# Design review: a minibinder for a small CPxCG-related zinc finger protein

The target is a small CPxCG-related zinc finger protein from Natrialbaceae.

Target sequence: MTARLEATTERLDALEGRQRQLERTVAAVAREAGLSVGSPCTRCDRSHTLVKSGLVYCPECGYRRTL

Starting binder sequence: DREFEFEEFEFEFNKEGVIADIEYLLKILKKVAKKFEKSEDDEKLAEFIKNVSKQIDAAIRILSMSPKISKETLRELKEVIKEIIEEIEEVLDD

Structure prediction before any mutation:
């Protein structure tokens, strides 16, 4: 009875494609707002940092630093 | 018969409504991720949901800060999140 497990694995692979699509769409949101999406916040791990004009900012926990 | 001018309300209401919909979807995703942390197959799904949730959280914060996001980009964002939720639900349906 491995067909259900294999179908789940195939759906997880499709979800990886959706994650890349989401990343591109979120990057477009950021670009329209005049900023870019950085790496995951190393302090809280609940959001990505946002980058604008040499400032890195986590909108979830408030961590910030200059570049 | 055609007194409703939904398109004008749709422009202003759609942004706020889209944000509220996305916040609701994110809450669902976080509950699902927490529920399935304990199995190896569910661990991969939970990790996927965690990664997606961080992206969605960042998007929500940007939308809250900026009035400049185009209607087309908002629609694309909501649609991709809905598709992610639908595919996750199919994974869970067995």
């Amino acid at each position: 009875m491995t067909a259900r497990l294999e179908a789940t694995t195939e759906r997880l692979d499709a979800l990886e494609g959706r994650q890349r699509q989401l990343e591109r769409t979120v990057a477009a949101v950021a670009r329209e707002a005049g900023l870019s999406v950085g790496s995951p916040c190393t302090r809280c791990d609940r959001s990505h940092t946002l980058v604008k004009s040499g400032l890195v900012y986590c909108p979830e926990c408030g961590y910030r630093r200059t570049l | 018969d055609r007194e409703f001018e939904f398109e004008e309300f749709e422009f202003e209401f759609n942004k706020e409504g889209v944000i509220a919909d996305i916040e609701y979807l994110l809450k669902i995703l976080k509950k699902v991720a927490k529920k399935f942390e304990k199995s190896e197959d569910d661990e991969k799904l939970a990790e996927f949901i965690k990664n997606v949730s961080k992206q969605i959280d960042a998007a929500i914060r940007i939308l809250s800060m900026s009035p400049k996001i185009s209607k087309e980009t908002l629609r694309e964002l909501k649609e991709v999140i809905k598709e992610i939720i639908e595919e996750i639900e199919e994974v869970l349906d067995d």

The structures and binding effects described here, however plausible, are computed rather than measured.

## Helices 2 and 3 against the target's helix and loops

Under K54W+L77K, predicted affinity for the target drops sharply from that of the starting design, the first parent sequence. Binder K54 lies against target D45, R46 and S47 and forms a salt bridge with D45, while binder L77 rests on target T25. The mutant cannot be placed reliably on the target, so its contacts are unknown. Losing the charge pair or putting a charge at a hydrophobic contact could each be responsible, and neither substitution is kept.

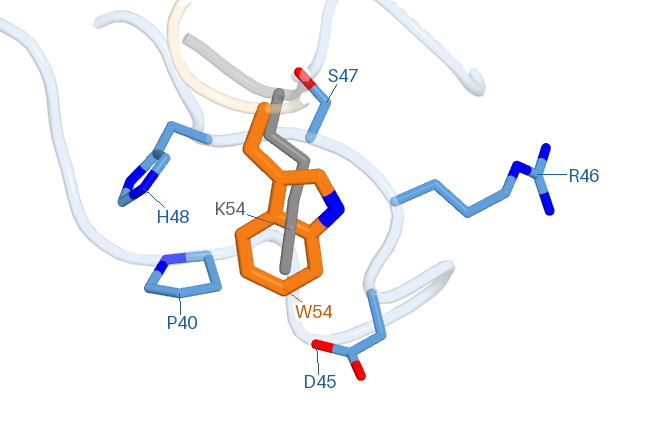
K54W beside target D45, R46 and S47, with the old side chain in gray, the new one in orange and target residues in blue. These views use one predicted model apiece and draw its polar contacts as dashes; the text goes by what most predictions agree on, which may be fewer bonds.

Next is I69E+I84M, and predicted affinity worsens. In the binder's loop, I69 touches target V29, E32 and A33, whereas glutamate reaches only V29. Binder M84 adds target Q19 to its contacts with R18 and L22, but binder V52 and Q55 both lose L22. An acid may be a poor match for a largely nonpolar patch beside target E32, though the two effects cannot be separated.

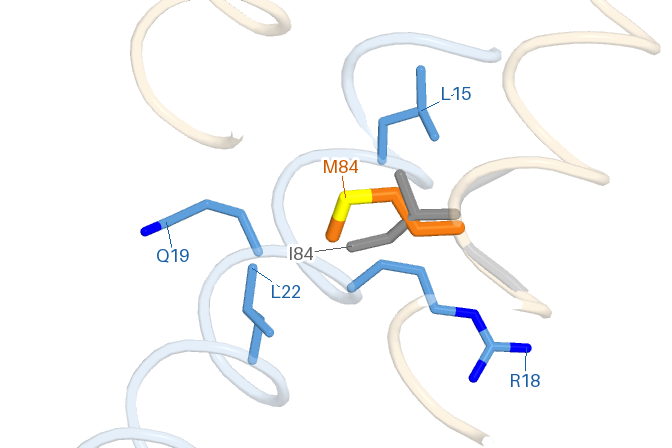
I84M with target L15, R18, Q19 and L22.

With A58D installed, the design is expected to be a far weaker binder. Binder A58 only grazes target S47, H48 and L50, and aspartate keeps just a faint contact with S47. Nearby, binder K54 loses its salt bridge to target D45, and binder Q55 stops packing against target H48. The alanine probably occupies a space with little tolerance for added bulk or charge.

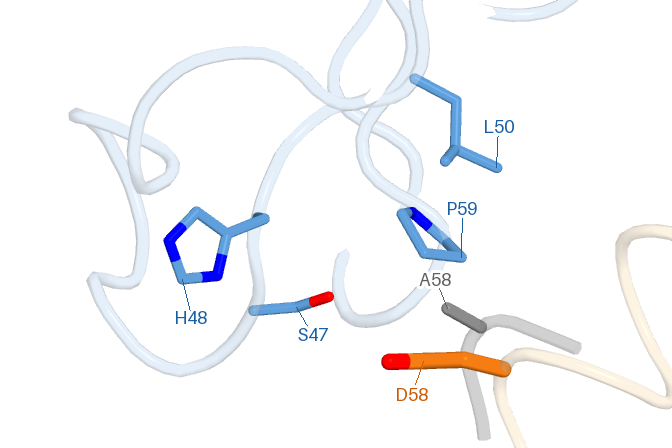
A58D near target S47, H48, L50 and P59.

Under R61F+E90L, modelled affinity goes up. Binder R61 touches target P59 and pairs with E60; phenylalanine gives up that salt bridge and lies across target L50, Y57 and P59, a surface well suited to an aromatic ring. Binder L90 likewise trades a salt bridge with target R11 for packing against it. Nonpolar contact seems to outweigh the lost charge pairs overall, and this mutant becomes the parent sequence.

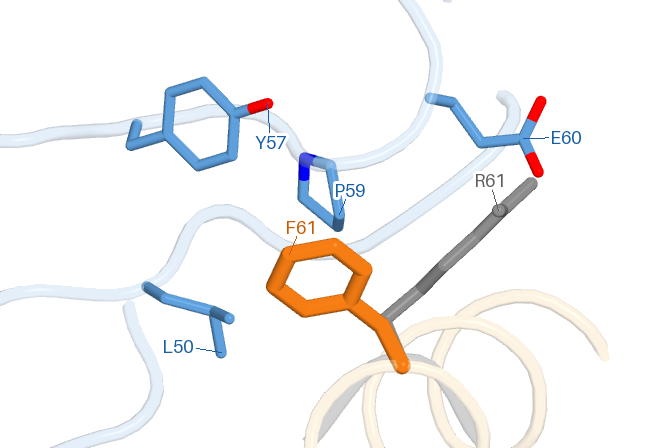
R61F with target L50, Y57, P59 and E60.

For V80I+E87I, predicted affinity is maintained. Binder I80 adds target R18 to the valine's contacts with Q21 and L22. Binder I87 reaches target R11 and A14 as well as L15, which the glutamate already touches. The extra packing along helix 3 brings no evident benefit, so the parent sequence stays.

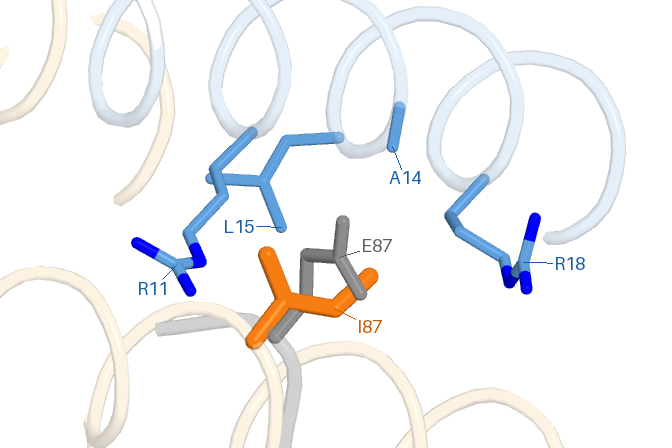
E87I alongside target R11, A14, L15 and R18.

With V52A+A58S in place, binding is predicted to be much poorer. Binder V52 sits against target Q19 and L22, which alanine hardly reaches. Binder S58 gains hydrogen bonds to target S47 and the backbone of H48. Those bonds may fail to repay the lost packing, or a polar group at position 58 may itself be costly, as A58D suggests.

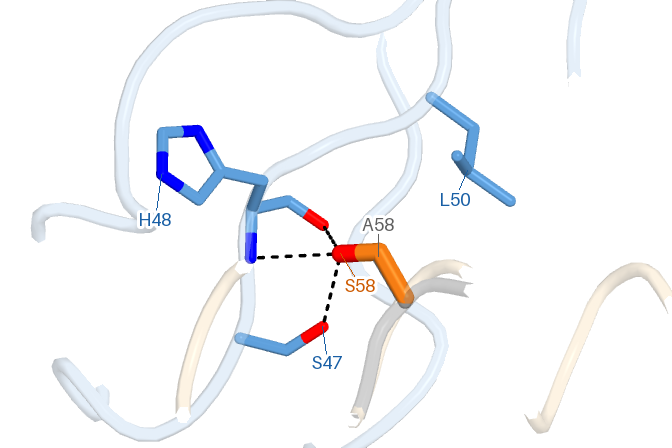
A58S next to target S47, H48 and L50.

Under F61L+K68R, computed affinity falls steeply. Binder L61 touches the same target residues as phenylalanine, and R68 loses only the lysine's marginal contact with target E32. Binder Q55 also switches its hydrogen bond from target H48 to E23. Leucine may fit less closely than a flat ring, but these modest changes do not readily explain so large a loss.

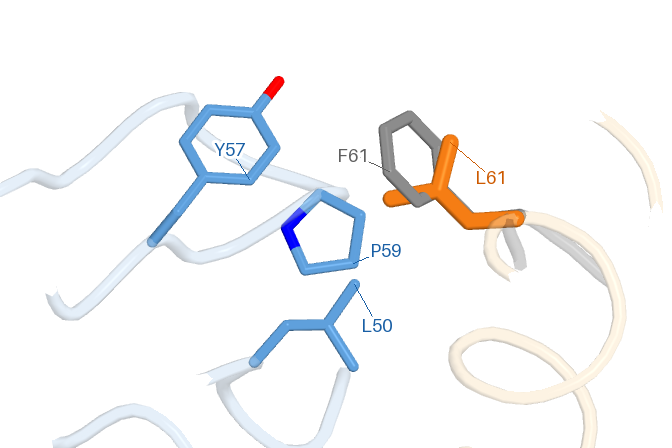
F61L against target L50, Y57 and P59.

## The central interface and the target's strands

The next mutant, Q55T+I81D, has far worse predicted affinity. Binder T55 keeps the glutamine's contact with target L22 and its hydrogen bond to H48, but no longer packs against E23 or H48. Binder I81 just brushes target L22, and aspartate makes no lasting contact. The binder shifts on the target, with its I69 leaving target V29 and E32 and its F4 meeting target L55 and Y57. One possibility is that a charge at position 81 disturbs the binder's own hydrophobic core.

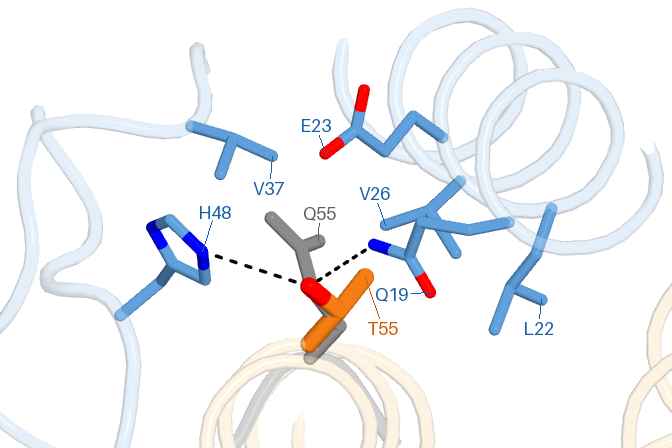
Q55T among target Q19, L22, E23, V26 and H48.

Carrying F61V+E76D, the design is expected to be an inferior binder. Binder V61 retains target P59 but loses L50 and Y57. The shorter binder D76 gives up the glutamate's hydrogen bond and packing with target T25. Both side chains lose reach, and either could account for the decline.

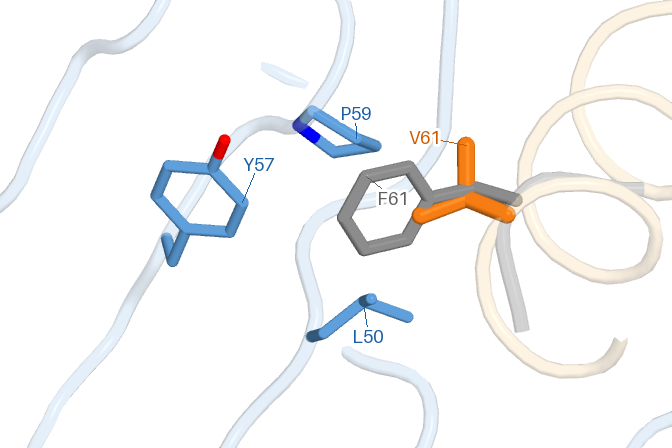
F61V facing target L50, Y57 and P59.

Under A59T+V91F, predicted affinity holds steady. Binder T59 has less contact with target V26 than alanine does, while binder F91 extends from target R11 to L12 and L15. Binder D94 also gains a salt bridge to target R11. The effects may cancel or may both be small, and the mutant is not carried forward.

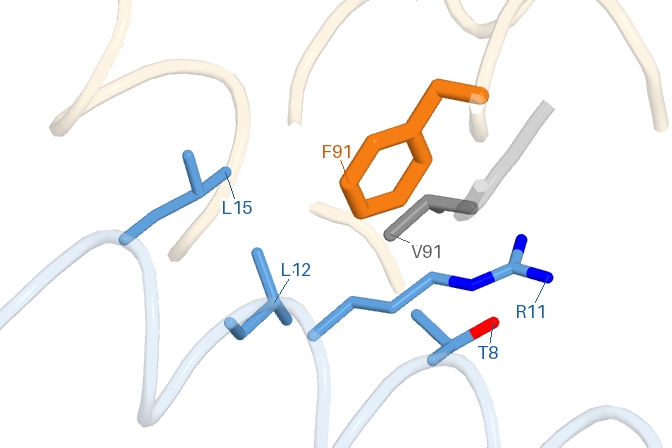
V91F with target T8, R11, L12 and L15.

Q55T+L90K follows, and modelled affinity worsens. Binder T55 again holds target L22 and the hydrogen bond to H48, this time exchanging packing against E23 and H48 for V26. Binder K90 largely loses the leucine's contact with target R11, perhaps through repulsion between like charges. The milder loss than with Q55T+I81D suggests that I81D contributes to that earlier result.

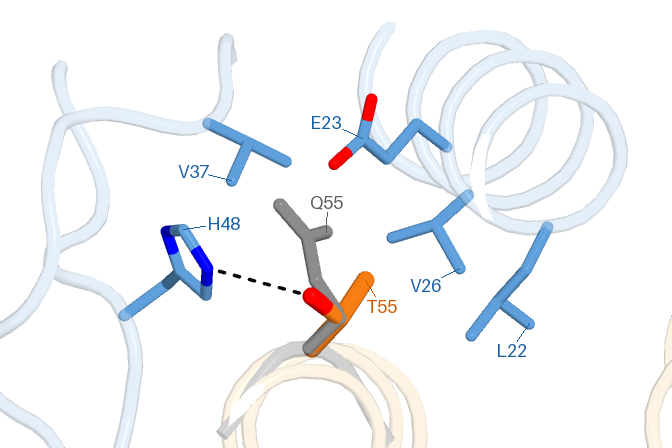
Q55T with target L22, E23, V26, V37 and H48.

## Along helix 2 and into the adjoining loop

With L45Y+S64H installed, the design is predicted to be a superior binder. Binder L45 scarcely reaches target L12 and L15, whereas tyrosine packs against both and against T8. Binder position 64 has no stable target contact as either serine or histidine, and binder D94 gains a salt bridge to target R11. The larger ring covering the target's leucines is the likeliest explanation, although it is not tested alone. Both substitutions enter the parent sequence.

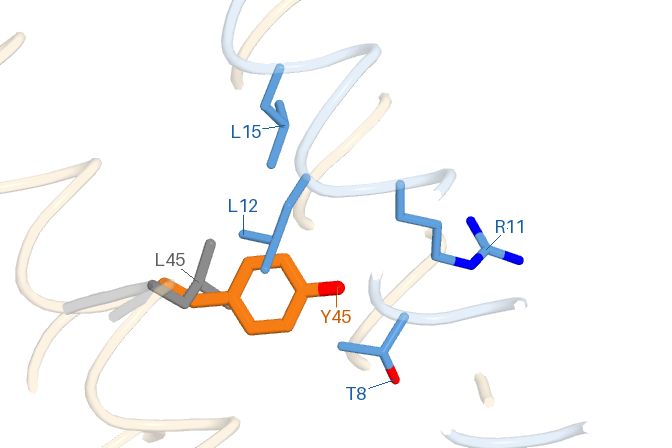
L45Y beside target T8, R11, L12 and L15.

Under N51D+V52H, computed affinity goes down. Binder position 51 remains at the fringe of target Q19, and H52 touches target Q19 and L22 just as valine does. Farther away, binder E87 loses its packing and salt bridge with target R18. The local contacts explain little, though the bulkier, more polar histidine may suit target L22 less well.

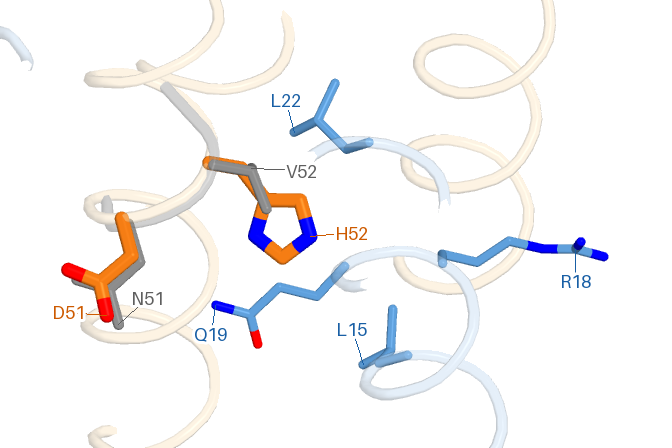
V52H and N51D near target L15, R18, Q19 and L22.

For F61R+L77V, predicted affinity is again lower. Restoring binder R61 recovers the salt bridge to target E60 but gives up L50 and Y57. Binder V77 still touches target T25, while binder K54 loses a backbone hydrogen bond with target H48. The result fits a preference for a ring at position 61, although the smaller side chain at 77 may contribute.

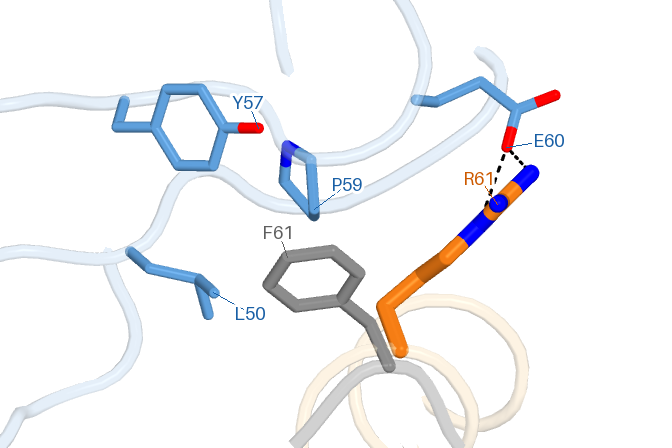
F61R with target L50, Y57, P59 and E60.

With E76S alone, the mutant is expected to be an equivalent binder. Serine loses binder E76's hydrogen bond to target T25 and most of its packing there, so that interaction appears dispensable. This points to F61V as the likelier cause of the loss under F61V+E76D. The parent sequence keeps E76.

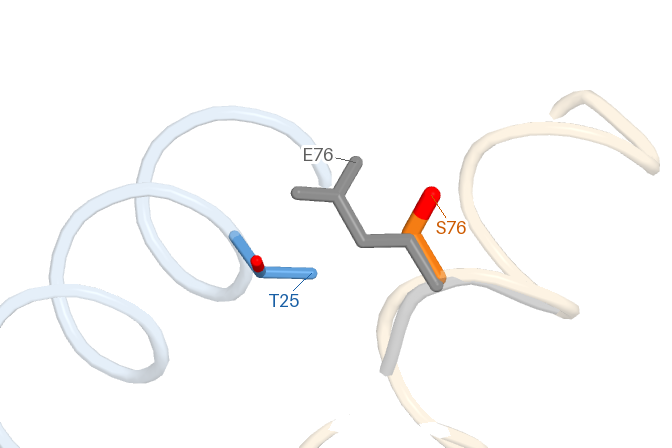
E76S next to target T25.

Under Y45F+I69P, modelled affinity declines. Binder F45 preserves the tyrosine's contacts with target T8, L12 and L15. Binder P69, however, loses target V29 and A33 and only skims E32, and proline may also constrain the loop. Position 69 is the more likely source of the loss, in line with I69E+I84M, but a role for the tyrosine hydroxyl is not excluded.

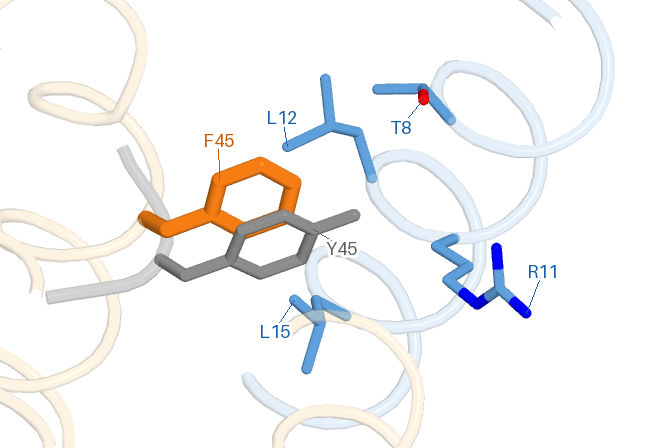
Y45F against target T8, R11, L12 and L15.

Next comes D57R, and predicted affinity improves. Binder D57 holds a negative charge close to target E60. Arginine instead packs against E60, forms a salt bridge with it and donates a hydrogen bond to the backbone of target R46. Binder K54 also gains contact with target P40 and H48. This single substitution probably works by turning repulsion into attraction, and it joins the parent sequence.

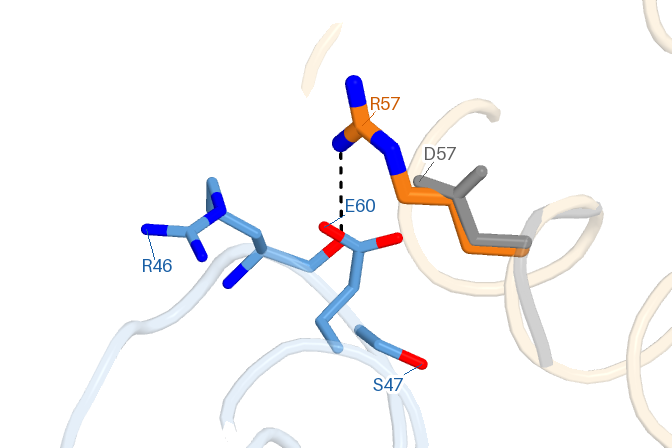
D57R with target R46, S47 and E60.

With A59L+F61L installed, the design is predicted to bind less well. Binder L59 reaches target V29 in addition to V26, and binder L61 still touches target L50, Y57 and P59, while binder Q55 loses target L22. The contacts alone give no clear reason. Both mutants containing F61L fare worse, which suggests that the ring's shape matters, though crowding at position 59 is also possible. The parent sequence is retained.

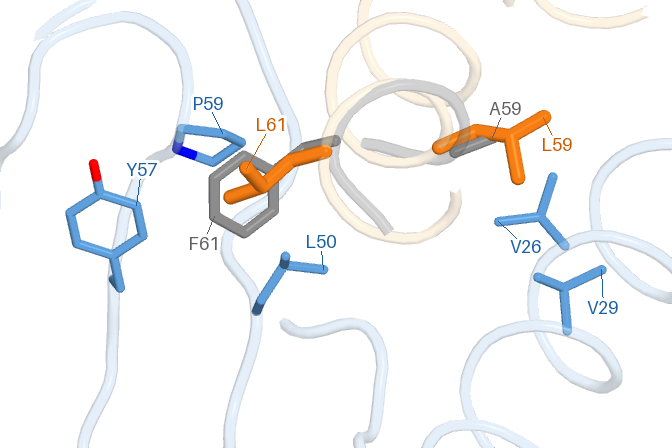
F61L and A59L with target V26, V29, L50, Y57 and P59.

## The interface as a whole

The best design carries L45Y+D57R+R61F+S64H+E90L. It is predicted to bind far better than the starting design, and its interface is modelled with confidence.

Final binder sequence: DREFEFEEFEFEFNKEGVIADIEYLLKILKKVAKKFEKSEDDEKYAEFIKNVSKQIRAAIFILHMSPKISKETLRELKEVIKEIIEEIELVLDD

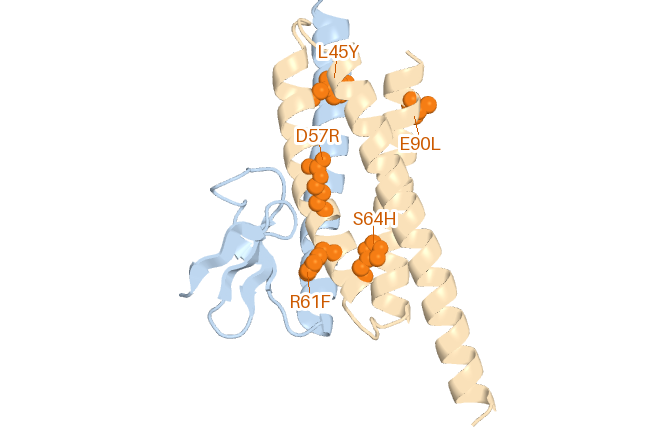
The whole final complex, with the target in pale blue, the binder in pale orange and side chains that differ from the start as orange spheres.

The predictions favor a binder that covers the nonpolar face of the target's helix and the patch around its strands. At binder position 61 they favor phenylalanine over target L50, Y57 and P59: every mutant replacing it with leucine, valine or arginine fares worse, though each carries a second substitution. An aromatic side chain also appears useful at position 45, against target L12 and L15. Binder F48, V52, I56, I62, L77, V80 and I84 supply much of the remaining hydrophobic contact, and I69 is best left as isoleucine against target V29.

Beside the target's acidic loop residues, the predictions favor positive side chains, with binder R57 facing target E60 and binder K54 facing target D45. Only the benefit of R57 is shown by a single substitution. Binder Q55 is worth keeping for its reach across target L22, E23 and H48, and position 58 appears to need a small nonpolar residue such as alanine.

The predictions argue against acids at binder positions 57 and 58. Less directly, they also disfavor an acid at 81, glutamate or proline at 69, and alanine or histidine at 52. Binder position 76 tolerates serine, and mutants with more hydrophobic bulk at 80, 87 or 91 show no predicted gain, so added contact alone is not a reason to keep a substitution.